The target is a DUF5655 domain-containing protein, and the stretch used here may be only one domain of it. Its sequence is: MSDLPPQEQDLDALAASLRADASDIGVFFQVLAAKLSDAMPGAVDLEREGGLFKKDHPVKKISLRAGDDVFEAELRHGAVASRHAHAVRGITLRSEELDFQAWLRALLGVLQSRAQSSAEASAALRSLVT

The site is built mostly from helices and is largely greasy. One part is formed by the target's Leu11, Leu14, Ala15, Leu18 and Arg19; a second by Val27, Phe28, Val31, Leu32 and Lys35; a third by Gln101, Leu104, Arg105, Leu108 and Gln112, with Leu125, Leu128, Val129 and Thr130 close by. Polar and charged groups, among them Asp21, Ser23 and Arg105, sit around the hydrophobic surface.

The binder is a 64-residue minibinder, two helices joined by a short loop. Its starting sequence is: DEEEEEEEAEEAARRFAELIERLFEELDRLAESGNPNPEVVAQIRFQLQIAYILFAEAIEELEQ

Co-folded model of the target and the binder:
Amino acid sequence: MSDLPPQEQDLDALAASLRADASDIGVFFQVLAAKLSDAMPGAVDLEREGGLFKKDHPVKKISLRAGDDVFEAELRHGAVASRHAHAVRGITLRSEELDFQAWLRALLGVLQSRAQSSAEASAALRSLVT
Amino acid sequence: DEEEEEEEAEEAARRFAELIERLFEELDRLAESGNPNPEVVAQIRFQLQIAYILFAEAIEELEQ
Repeated sequence: MSDLPPQEQDLDALAASLRADASDIGVFFQVLAAKLSDAMPGAVDLEREGGLFKKDHPVKKISLRAGDDVFEAELRHGAVASRHAHAVRGITLRSEELDFQAWLRALLGVLQSRAQSSAEASAALRSLVT
Repeated sequence: DEEEEEEEAEEAARRFAELIERLFEELDRLAESGNPNPEVVAQIRFQLQIAYILFAEAIEELEQ
């Protein structure tokens, strides 16, 4: 099964397979939240579900600030509502709703652009692929 | 400097392609073990999704 190296067609099939498994979106969201929060504790805020009497409190919303970029993603009914905003001193200048895949690409792009000047951004990128 | 950016994108593409190959091999090994830990599988699938995005971005930068 490993006669050939990965190719563009194989990667497209992988991406399609990963997206088609809707039951994994919740698991993916929890792993993402944990890795970002561990790597960027001062820049990430997590909002969790549940009341005082529930045993499990899964992450419902991720909020991340990287400089002037604000990334928010909220798990709703098996889907993720995602937003990328630019804010200065807490004042939002621009805001854009994105589908979750585009949101991830934007987040990774901002982390990559900041990695040389931010130890937290560098640590987050390493955490996401480790 | 355009040459430095191209070299960085090429290195990134190679690094993530190698990571993707290693992650697939790990999944195959776990599947052959017969009873893989679901948390380990979830971590590897997460890493594959992130690595795919980063690889695709590096390739797009080289083609643009």

Helix 2 supplies most of the contacts. Binder Phe46 fills the pocket lined by target Phe28, Val31, Leu32, Lys35 and Leu128, while Ile50, Ile53 and Leu54 lie against Leu108 and its neighbors. Helix 1 adds Ile20 and Phe24 against Leu11 and Leu14. All the structures and all the binding outcomes described here come from a structure prediction model; none has been measured.

The first step makes three substitutions in helix 2, Gln47Leu/Ile53Asp/Glu57Lys. For binding to the target, the combination is predicted to be strongly detrimental, so the starting design remains the current lead. In that lead, Gln47 lies against target Val129 and Thr130 and hydrogen-bonds to the backbone of Thr130, Ile53 is buried against Leu104, Arg105 and Leu108, and Glu57 only grazes Arg105. The model gives no dependable placement for the variant, so its new contacts can't be read. A likely contributor is the charge that Ile53Asp puts among leucines, though the three changes aren't separated.

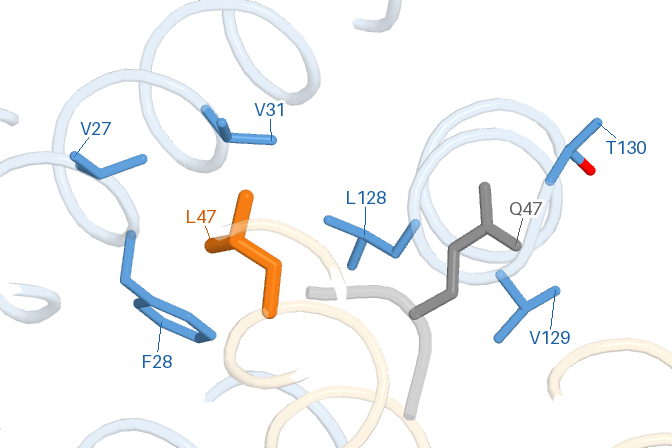
Gln47Leu laid onto the earlier design's pose, with the old side chain in gray, the new one in orange and target residues, including Leu128, Val129 and Thr130, in blue. Throughout, dashed lines are the polar contacts of just the one model drawn; a bond that most other predictions lack is treated as absent in the text.

The next step is a single, conservative substitution, Ile50Val, in the middle of helix 2. Scoring it suggests much poorer predicted binding to the target, and isoleucine stays. Ile50 packs against target Leu108 and Leu128. Valine is just as hydrophobic but smaller, so a plausible reading is that it fills this spot less completely; without a trustworthy pose, that remains an inference.

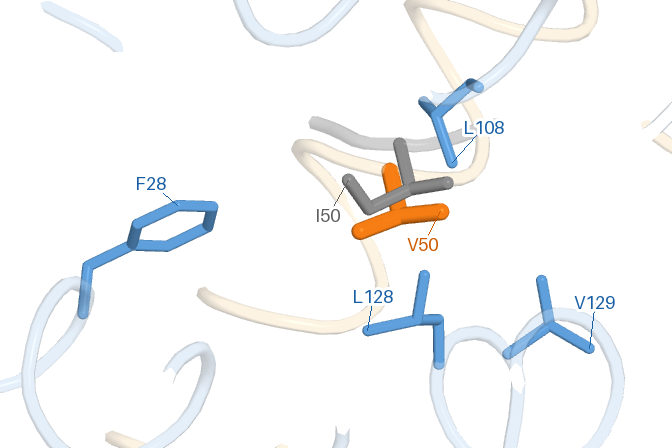
Ile50Val, shown with target Phe28, Leu108, Leu128 and Val129.

Tyr52Lys comes next, also in helix 2. The verdict is improved predicted binding, by a clear margin, and Lys52 is carried forward in a new current lead. The old tyrosine packs on target Leu11 and Ala15 and hydrogen-bonds to Asp12. The lysine gives all that up and comes only loosely near Asp21, whose opposite charge may suit it. The whole binder also shifts: Phe24 moves from Leu14 to Arg19, Leu27 now meets Leu18, and Asp28 forms a salt bridge with Arg19, while Gln49 loses Leu18 and Phe55 loses Leu11. The gain may owe more to this resettling than to the lysine's own contact, but the contacts don't settle the matter.

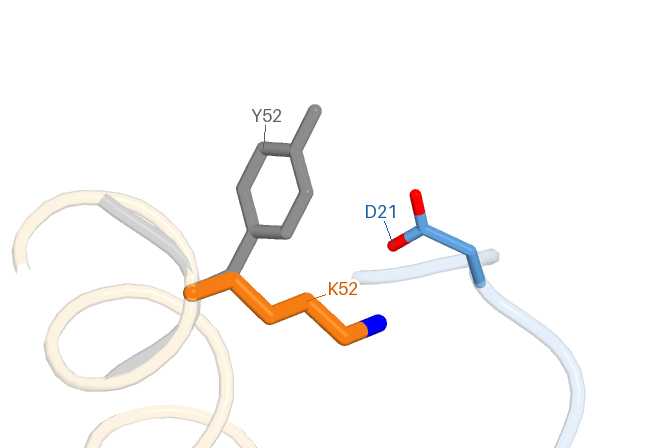
Tyr52Lys beside target Asp21, with the old binder laid onto the new pose.

On that lead, the following step pairs Phe46Tyr/Gln49Val. Following these substitutions, the target is predicted to be bound far worse than by the current lead, which is kept. Phe46 occupies the pocket of Phe28, Val31, Leu32, Lys35 and Leu128, and Gln49 touches Phe28 while hydrogen-bonding to Asp21 and Ser23. No reliable arrangement emerges for the variant. Valine can't make side-chain hydrogen bonds, which may be part of the cost, but the pair doesn't show how the loss divides.

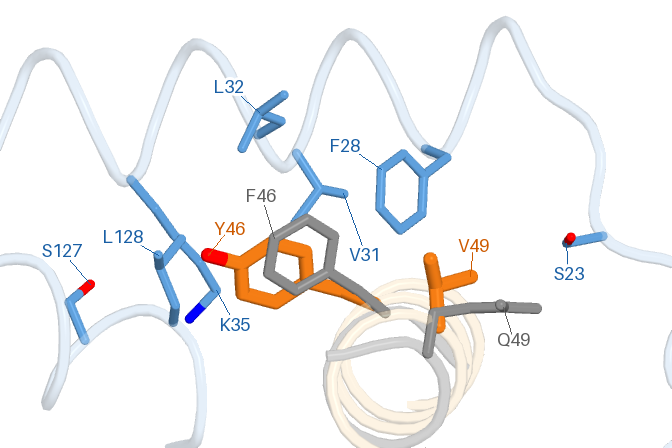
Phe46Tyr/Gln49Val laid onto the earlier design's pose, with target residues including Ser23, Phe28, Val31, Leu32 and Leu128.

Another helix 2 combination follows, Ala42Ile/Gln47Ile/Leu54Phe. The variant's predicted affinity probably sinks well below that of the current lead, and none of the three is kept. Ala42 has only a light touch on target Val27, Gln47 holds Val129 and Thr130, and Leu54 sits against Leu108. Isoleucine at position 47 can't replace the glutamine's side-chain hydrogen bond to the Thr130 backbone, a reasonable suspect, although the two bulkier side chains could also contribute.

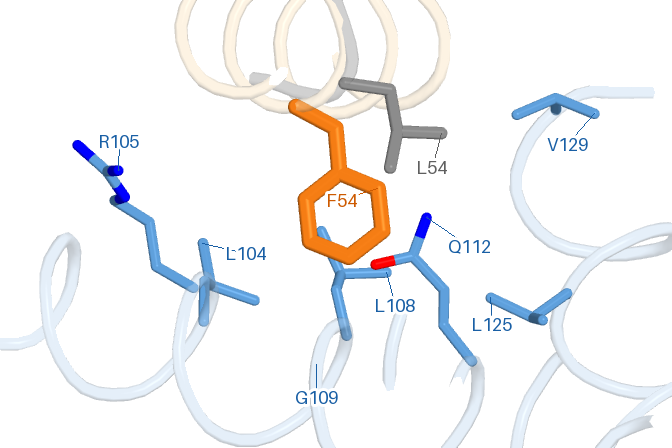
Leu54Phe laid onto the earlier design's pose, near target residues including Leu104, Arg105, Leu108, Gln112 and Leu125.

Position 47 is then tested alone with Gln47Lys. For binding to the target, this substitution is predicted to be strongly detrimental, and the glutamine remains. Here the loss belongs to one residue. Lysine is long and polar, but it brings a positive charge to a place where neutral glutamine both packs on Val129 and Thr130 and bonds to the Thr130 backbone. That charge is the likeliest problem, though the model offers no firm pose to confirm it.

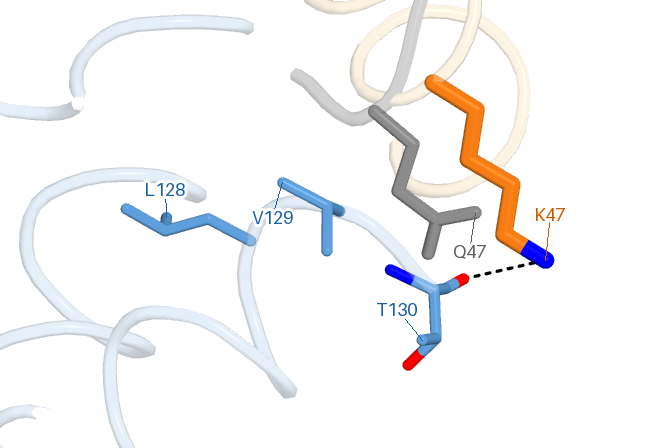
Gln47Lys, with target Leu128, Val129 and Thr130.

The next pair is Gln43Asp/Phe46Met. Scoring it suggests much poorer predicted binding, leaving the current lead unchanged. Gln43 merely brushes target Val31 and Lys35, whereas Phe46 is deep in contact with five residues. Methionine is hydrophobic but lacks the flat aromatic ring, which may matter in this pocket. The new contacts are unresolved, and the aspartate's share of the loss is unknown.

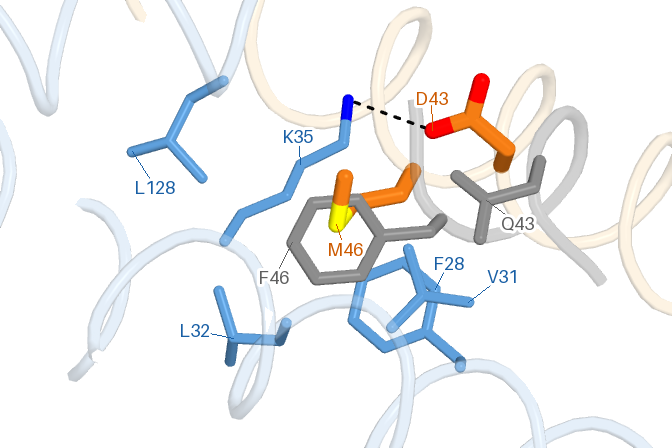
Gln43Asp/Phe46Met around target Phe28, Val31, Leu32, Lys35 and Leu128.

Asn35Leu/Glu57Lys changes the loop and the later part of helix 2. The verdict is sharply reduced predicted binding, and both original residues stay. Asn35 has no lasting contact with the target, but in this lead Glu57 packs on Arg105 and forms a salt bridge with it. Lysine reverses the charge and would face another positive group, a plausible source of the loss, though the loop change can't be excluded.

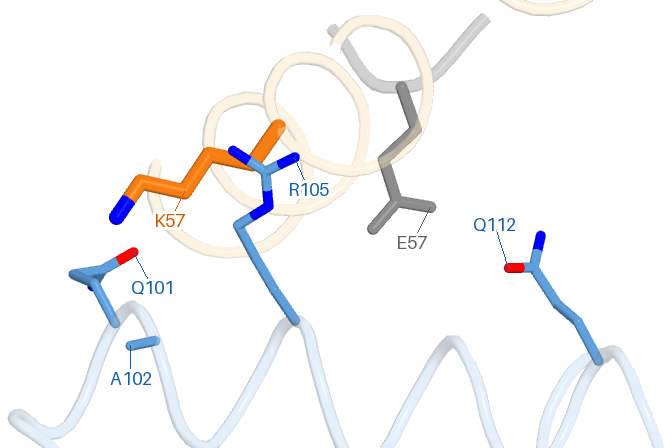
Glu57Lys laid onto the earlier design's pose, near target Gln101, Ala102, Arg105 and Gln112.

Phe46Tyr now returns, this time alone. Following it, the target is predicted to be bound far worse than by the current lead, so phenylalanine is retained. The substitution keeps the ring and adds one hydroxyl group. The natural inference is that the added polar group is poorly accommodated in this mostly greasy pocket, but the variant's placement is too uncertain to show how.

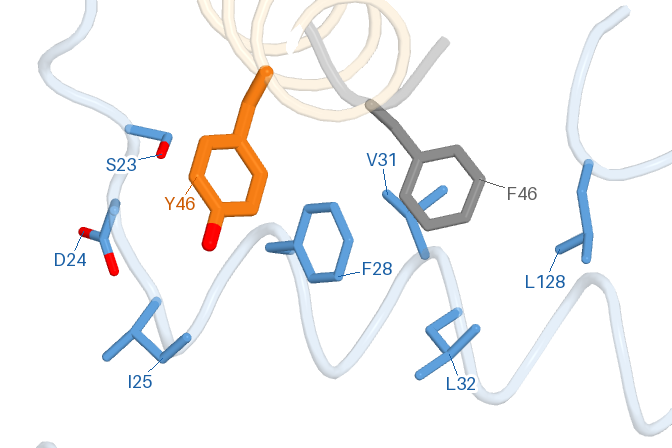
Phe46Tyr laid onto the earlier design's pose, with target residues including Ser23, Phe28, Val31, Leu32 and Leu128.

Further along helix 2, the next step combines Ala56Gln/Glu57Leu. The variant's predicted affinity probably rises clearly above that of the current lead, and both substitutions are carried forward. Ala56 has no steady contact, and its glutamine replacement only skims target Arg105. Glu57 gives up its salt bridge with Arg105, but Leu57 still packs on that residue and adds Leu108. Trading charge for hydrophobic contact may suit this edge, although the two substitutions aren't tested apart.

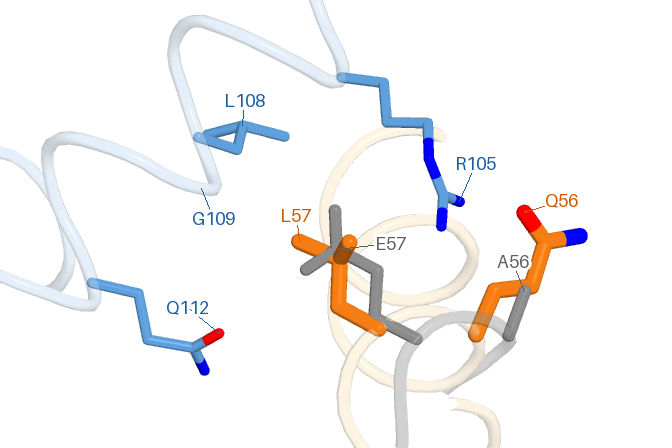
Ala56Gln/Glu57Leu, with target Arg105, Leu108, Gly109 and Gln112.

With that lead in place, three more helix 2 residues change together: Arg45Pro/Gln47Ser/Glu60Asp. For binding to the target, the set is predicted to be strongly detrimental, and none is adopted. Arg45 packs on target Leu18 and hydrogen-bonds to the Ser17 backbone, Gln47 makes its usual contacts with Val129 and Thr130, and Glu60 forms a salt bridge with Arg105. Proline commonly disrupts a helix when placed inside one, so Arg45Pro is a strong suspect, but the shorter side chains at 47 and 60 may cost something too.

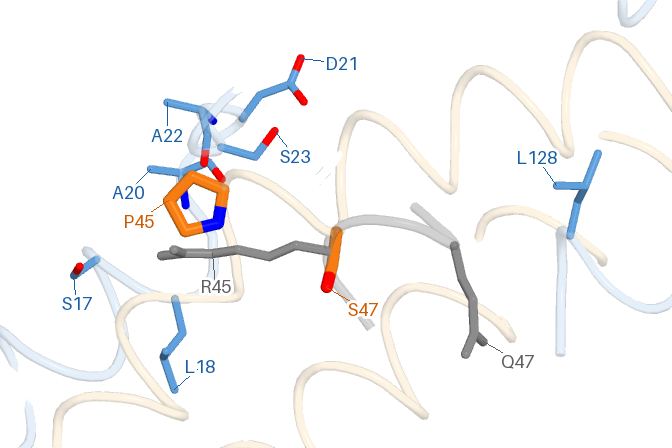
Arg45Pro/Gln47Ser laid onto the earlier design's pose, near target residues including Ser17, Leu18, Asp21, Ser23 and Leu128.

Phe46Ala is tried by itself. Scoring it suggests much poorer predicted binding, and the lead keeps its phenylalanine. Alanine is far too small to span the contacts that the ring makes with Phe28, Val31, Leu32, Lys35 and Leu128, so lost packing is the simple explanation, even without a dependable pose for the variant.

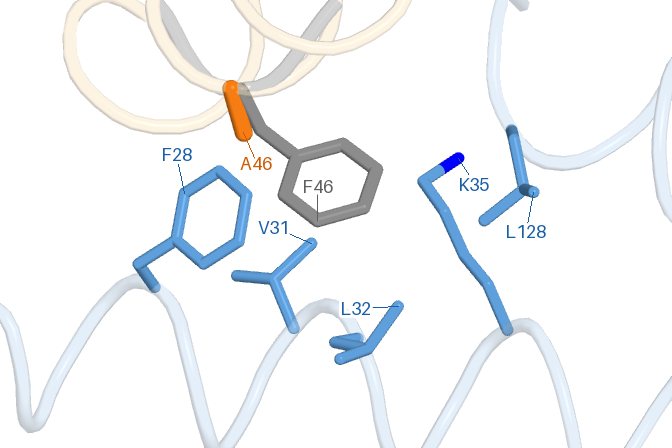
Phe46Ala laid onto the earlier design's pose, with target Phe28, Val31, Leu32, Lys35 and Leu128.

The next step touches both helices, with Leu27Tyr/Leu54Met. The verdict is greatly reduced predicted binding, and both leucines remain. This time the contacts are visible. Tyr27 loses the packing that Leu27 had on target Leu18, while Met54 keeps Leu108 and adds Gln112 and Leu125. The pose shifts as well: Phe24 returns to Leu14 from Arg19, Asp28 loses its salt bridge with Arg19, and Ala31 leaves Ala15, while Arg45 gains a salt bridge with Asp24. The extra methionine contacts evidently don't compensate, and the loss of helix 1 contacts may be why.

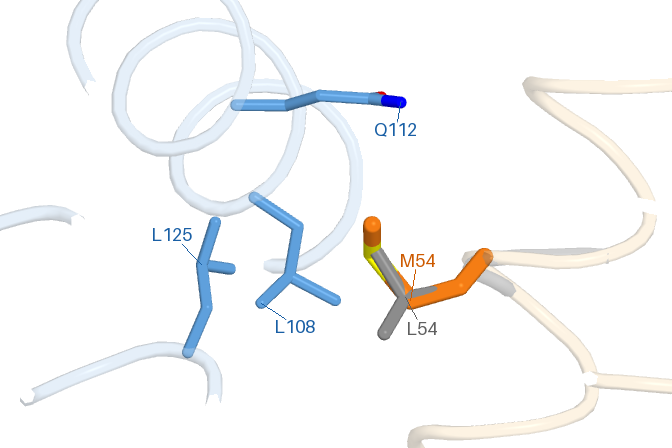
Leu54Met beside target Leu108, Gln112 and Leu125, with the old binder laid onto the new pose.

Asp28Asn/Phe46Tyr/Ile53Val follows. With these substitutions, the target is predicted to be bound far worse than by the current lead, which stands. Asn28 no longer has the charge for a salt bridge with target Arg19 and makes no steady contact. Val53 drops Leu104 while keeping Arg105 and Leu108. Tyr46, however, holds all five of phenylalanine's contacts and even gains a hydrogen bond to the Leu128 backbone. Hydrogen bonds and contact lists alone therefore don't explain tyrosine's poor record here; the lost salt bridge may add to the damage in this set.

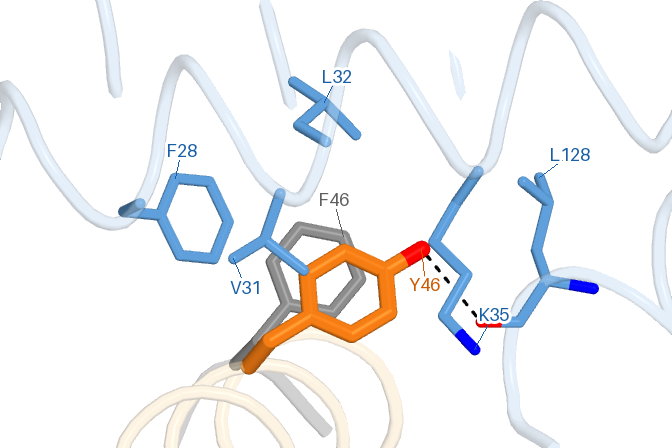
Phe46Tyr, with target Phe28, Val31, Leu32, Lys35 and Leu128.

Position 47 is probed alone again, with Gln47Phe. The variant's predicted affinity probably sinks far below that of the current lead, and glutamine is kept. Phenylalanine is hydrophobic and larger, but its side chain can't hydrogen-bond to the Thr130 backbone as glutamine does. Losing that bond is a fair inference for the drop, with no settled pose to test it.

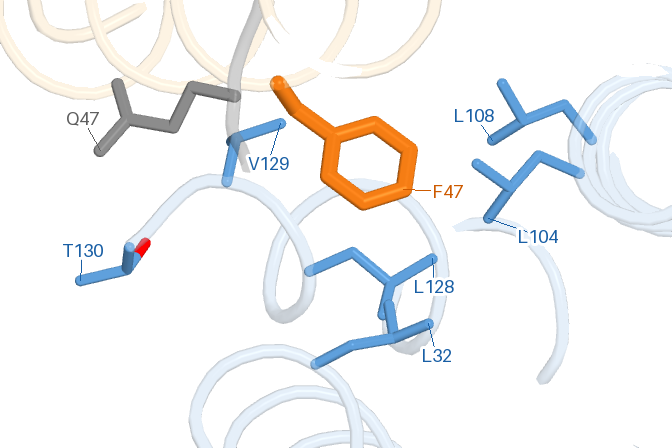
Gln47Phe, with target residues including Leu104, Leu108, Leu128, Val129 and Thr130.

Leu19Arg/Gln49Asn then changes one residue in each helix. For binding to the target, the pair is predicted to be detrimental, plainly but less severely than most of the losses so far, and it is set aside. Leu19 packs on target Val129; Arg19 of the binder instead hydrogen-bonds to that residue's backbone. Asn49 still touches Phe28 and gains a hydrogen bond to Ser23, while Gln47 lets go of Val129. The lost hydrophobic packing around Val129 may outweigh the new polar bonds.

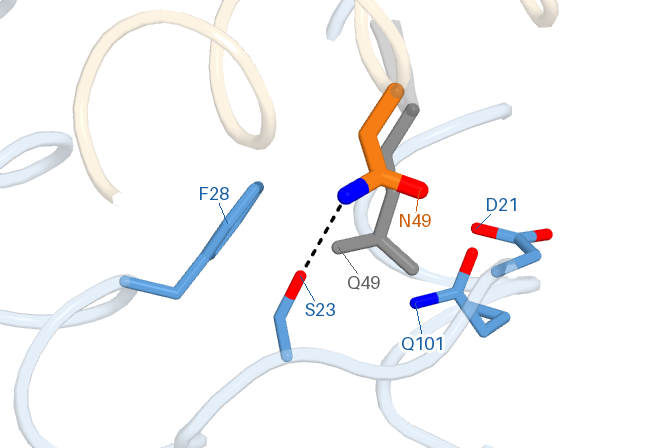
Gln49Asn, with target Asp21, Ser23, Phe28 and Gln101.

The next combination is Phe16Gln/Gly34Phe/Phe46Leu, spread over helix 1, the loop and helix 2. Scoring it suggests much poorer predicted binding, so the lead is unchanged. Phe16 and Gly34 make only slight contact with the target, at Gln112 and at Leu11 and Leu14 respectively. Leucine at 46 is hydrophobic but smaller than phenylalanine and not aromatic, making it a credible contributor, though no clear pose or separate test assigns the blame.

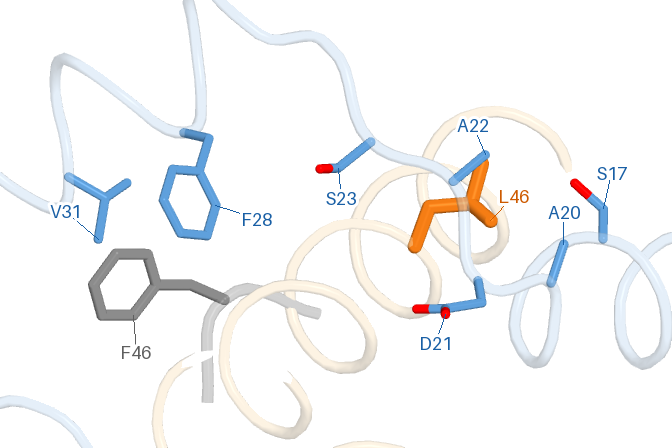
Phe46Leu laid onto the earlier design's pose, near target residues including Ser17, Asp21, Ser23, Phe28 and Val31.

Phe46Ala appears again, now as Phe46Ala/Ala58Thr. The verdict is severely reduced predicted binding, and neither substitution is retained. Ala46 touches only Phe28 of the five residues that Phe46 reaches, and the pose shifts. Thr58 gains a hydrogen bond to target Gln112, where Ala58 has no steady contact. One new polar bond seems unable to offset so much lost packing.

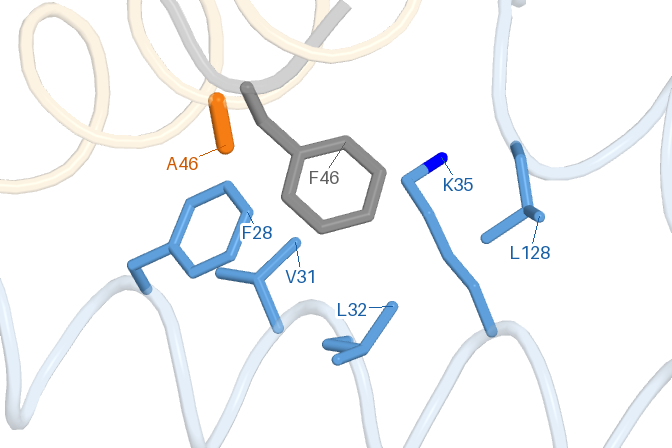
Phe46Ala, with target Phe28, Val31, Leu32, Lys35 and Leu128.

Gln49His/Glu61Lys/Glu63Gln is the next set, all in helix 2. Following it, the target is predicted to be bound better than by the current lead, by a clear margin, and all three substitutions are carried forward. His49 keeps the contact with target Phe28 and gains a hydrogen bond to Gln101. Residues 61 and 63 make no steady contact before or after. The histidine's added bond is the only visible local gain, but the set doesn't isolate it, and the loss of negative charge at the other two positions may also play a part.

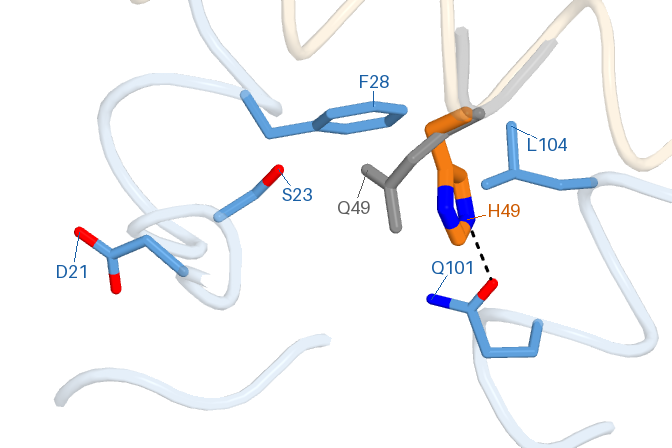
Gln49His, with target Asp21, Ser23, Phe28, Gln101 and Leu104.

This last lead is the best design overall, and it is predicted to bind far better than the starting one. It carries Gln49His, Tyr52Lys, Ala56Gln, Glu57Leu, Glu61Lys and Glu63Gln: DEEEEEEEAEEAARRFAELIERLFEELDRLAESGNPNPEVVAQIRFQLHIAKILFQLAIEKLQQ

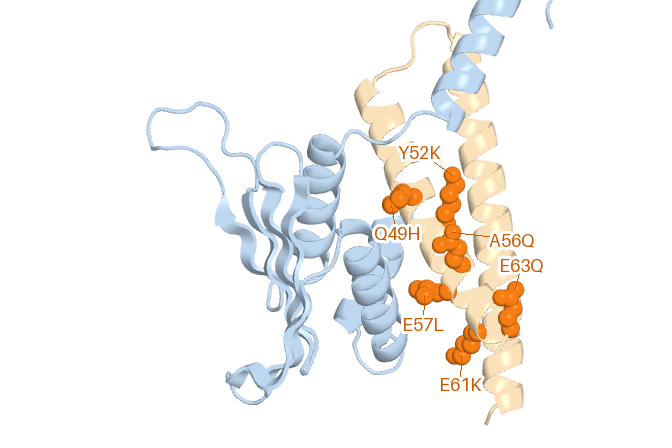
The whole final complex, with the target in pale blue, the binder in pale orange and the side chains that differ from the start as orange spheres.

What this target wants, as far as the predictions show, is a well-fitted hydrophobic core along helix 2 with selected polar contacts around it. Position 46 favors phenylalanine: tyrosine and alanine each fail alone, and methionine and leucine appear only in losing combinations. Position 47 favors glutamine, which pairs packing on Val129 and Thr130 with a hydrogen bond to the Thr130 backbone. Lysine and phenylalanine each fail there alone, while leucine, isoleucine and serine fail in company. Position 50 favors isoleucine over even the slightly smaller valine.

Elsewhere the lessons are softer. Leucine at 54 and isoleucine at 53 are sensible to keep against the Leu108 region, since every combination changing them loses. At 57, leucine appears in a winning pair and lysine only in losing sets, so hydrophobic contact looks preferable to a positive charge beside Arg105; Glu60 can still supply the salt bridge there. Histidine at 49 comes with a gain, whereas valine and asparagine come with losses, always alongside other changes. Lysine at 52 is favored on its own evidence, even though its direct contact is slight.

On helix 1, the predictions lean toward keeping Leu19 against Val129, Leu27 against Leu18 and Asp28 paired with Arg19. The main things to avoid are shrinking or adding polarity to the side chain at 46, giving up glutamine at 47, and placing proline within helix 2. A new hydrogen bond is no guarantee of a gain: several losing variants acquire one while packing or salt bridges are lost elsewhere.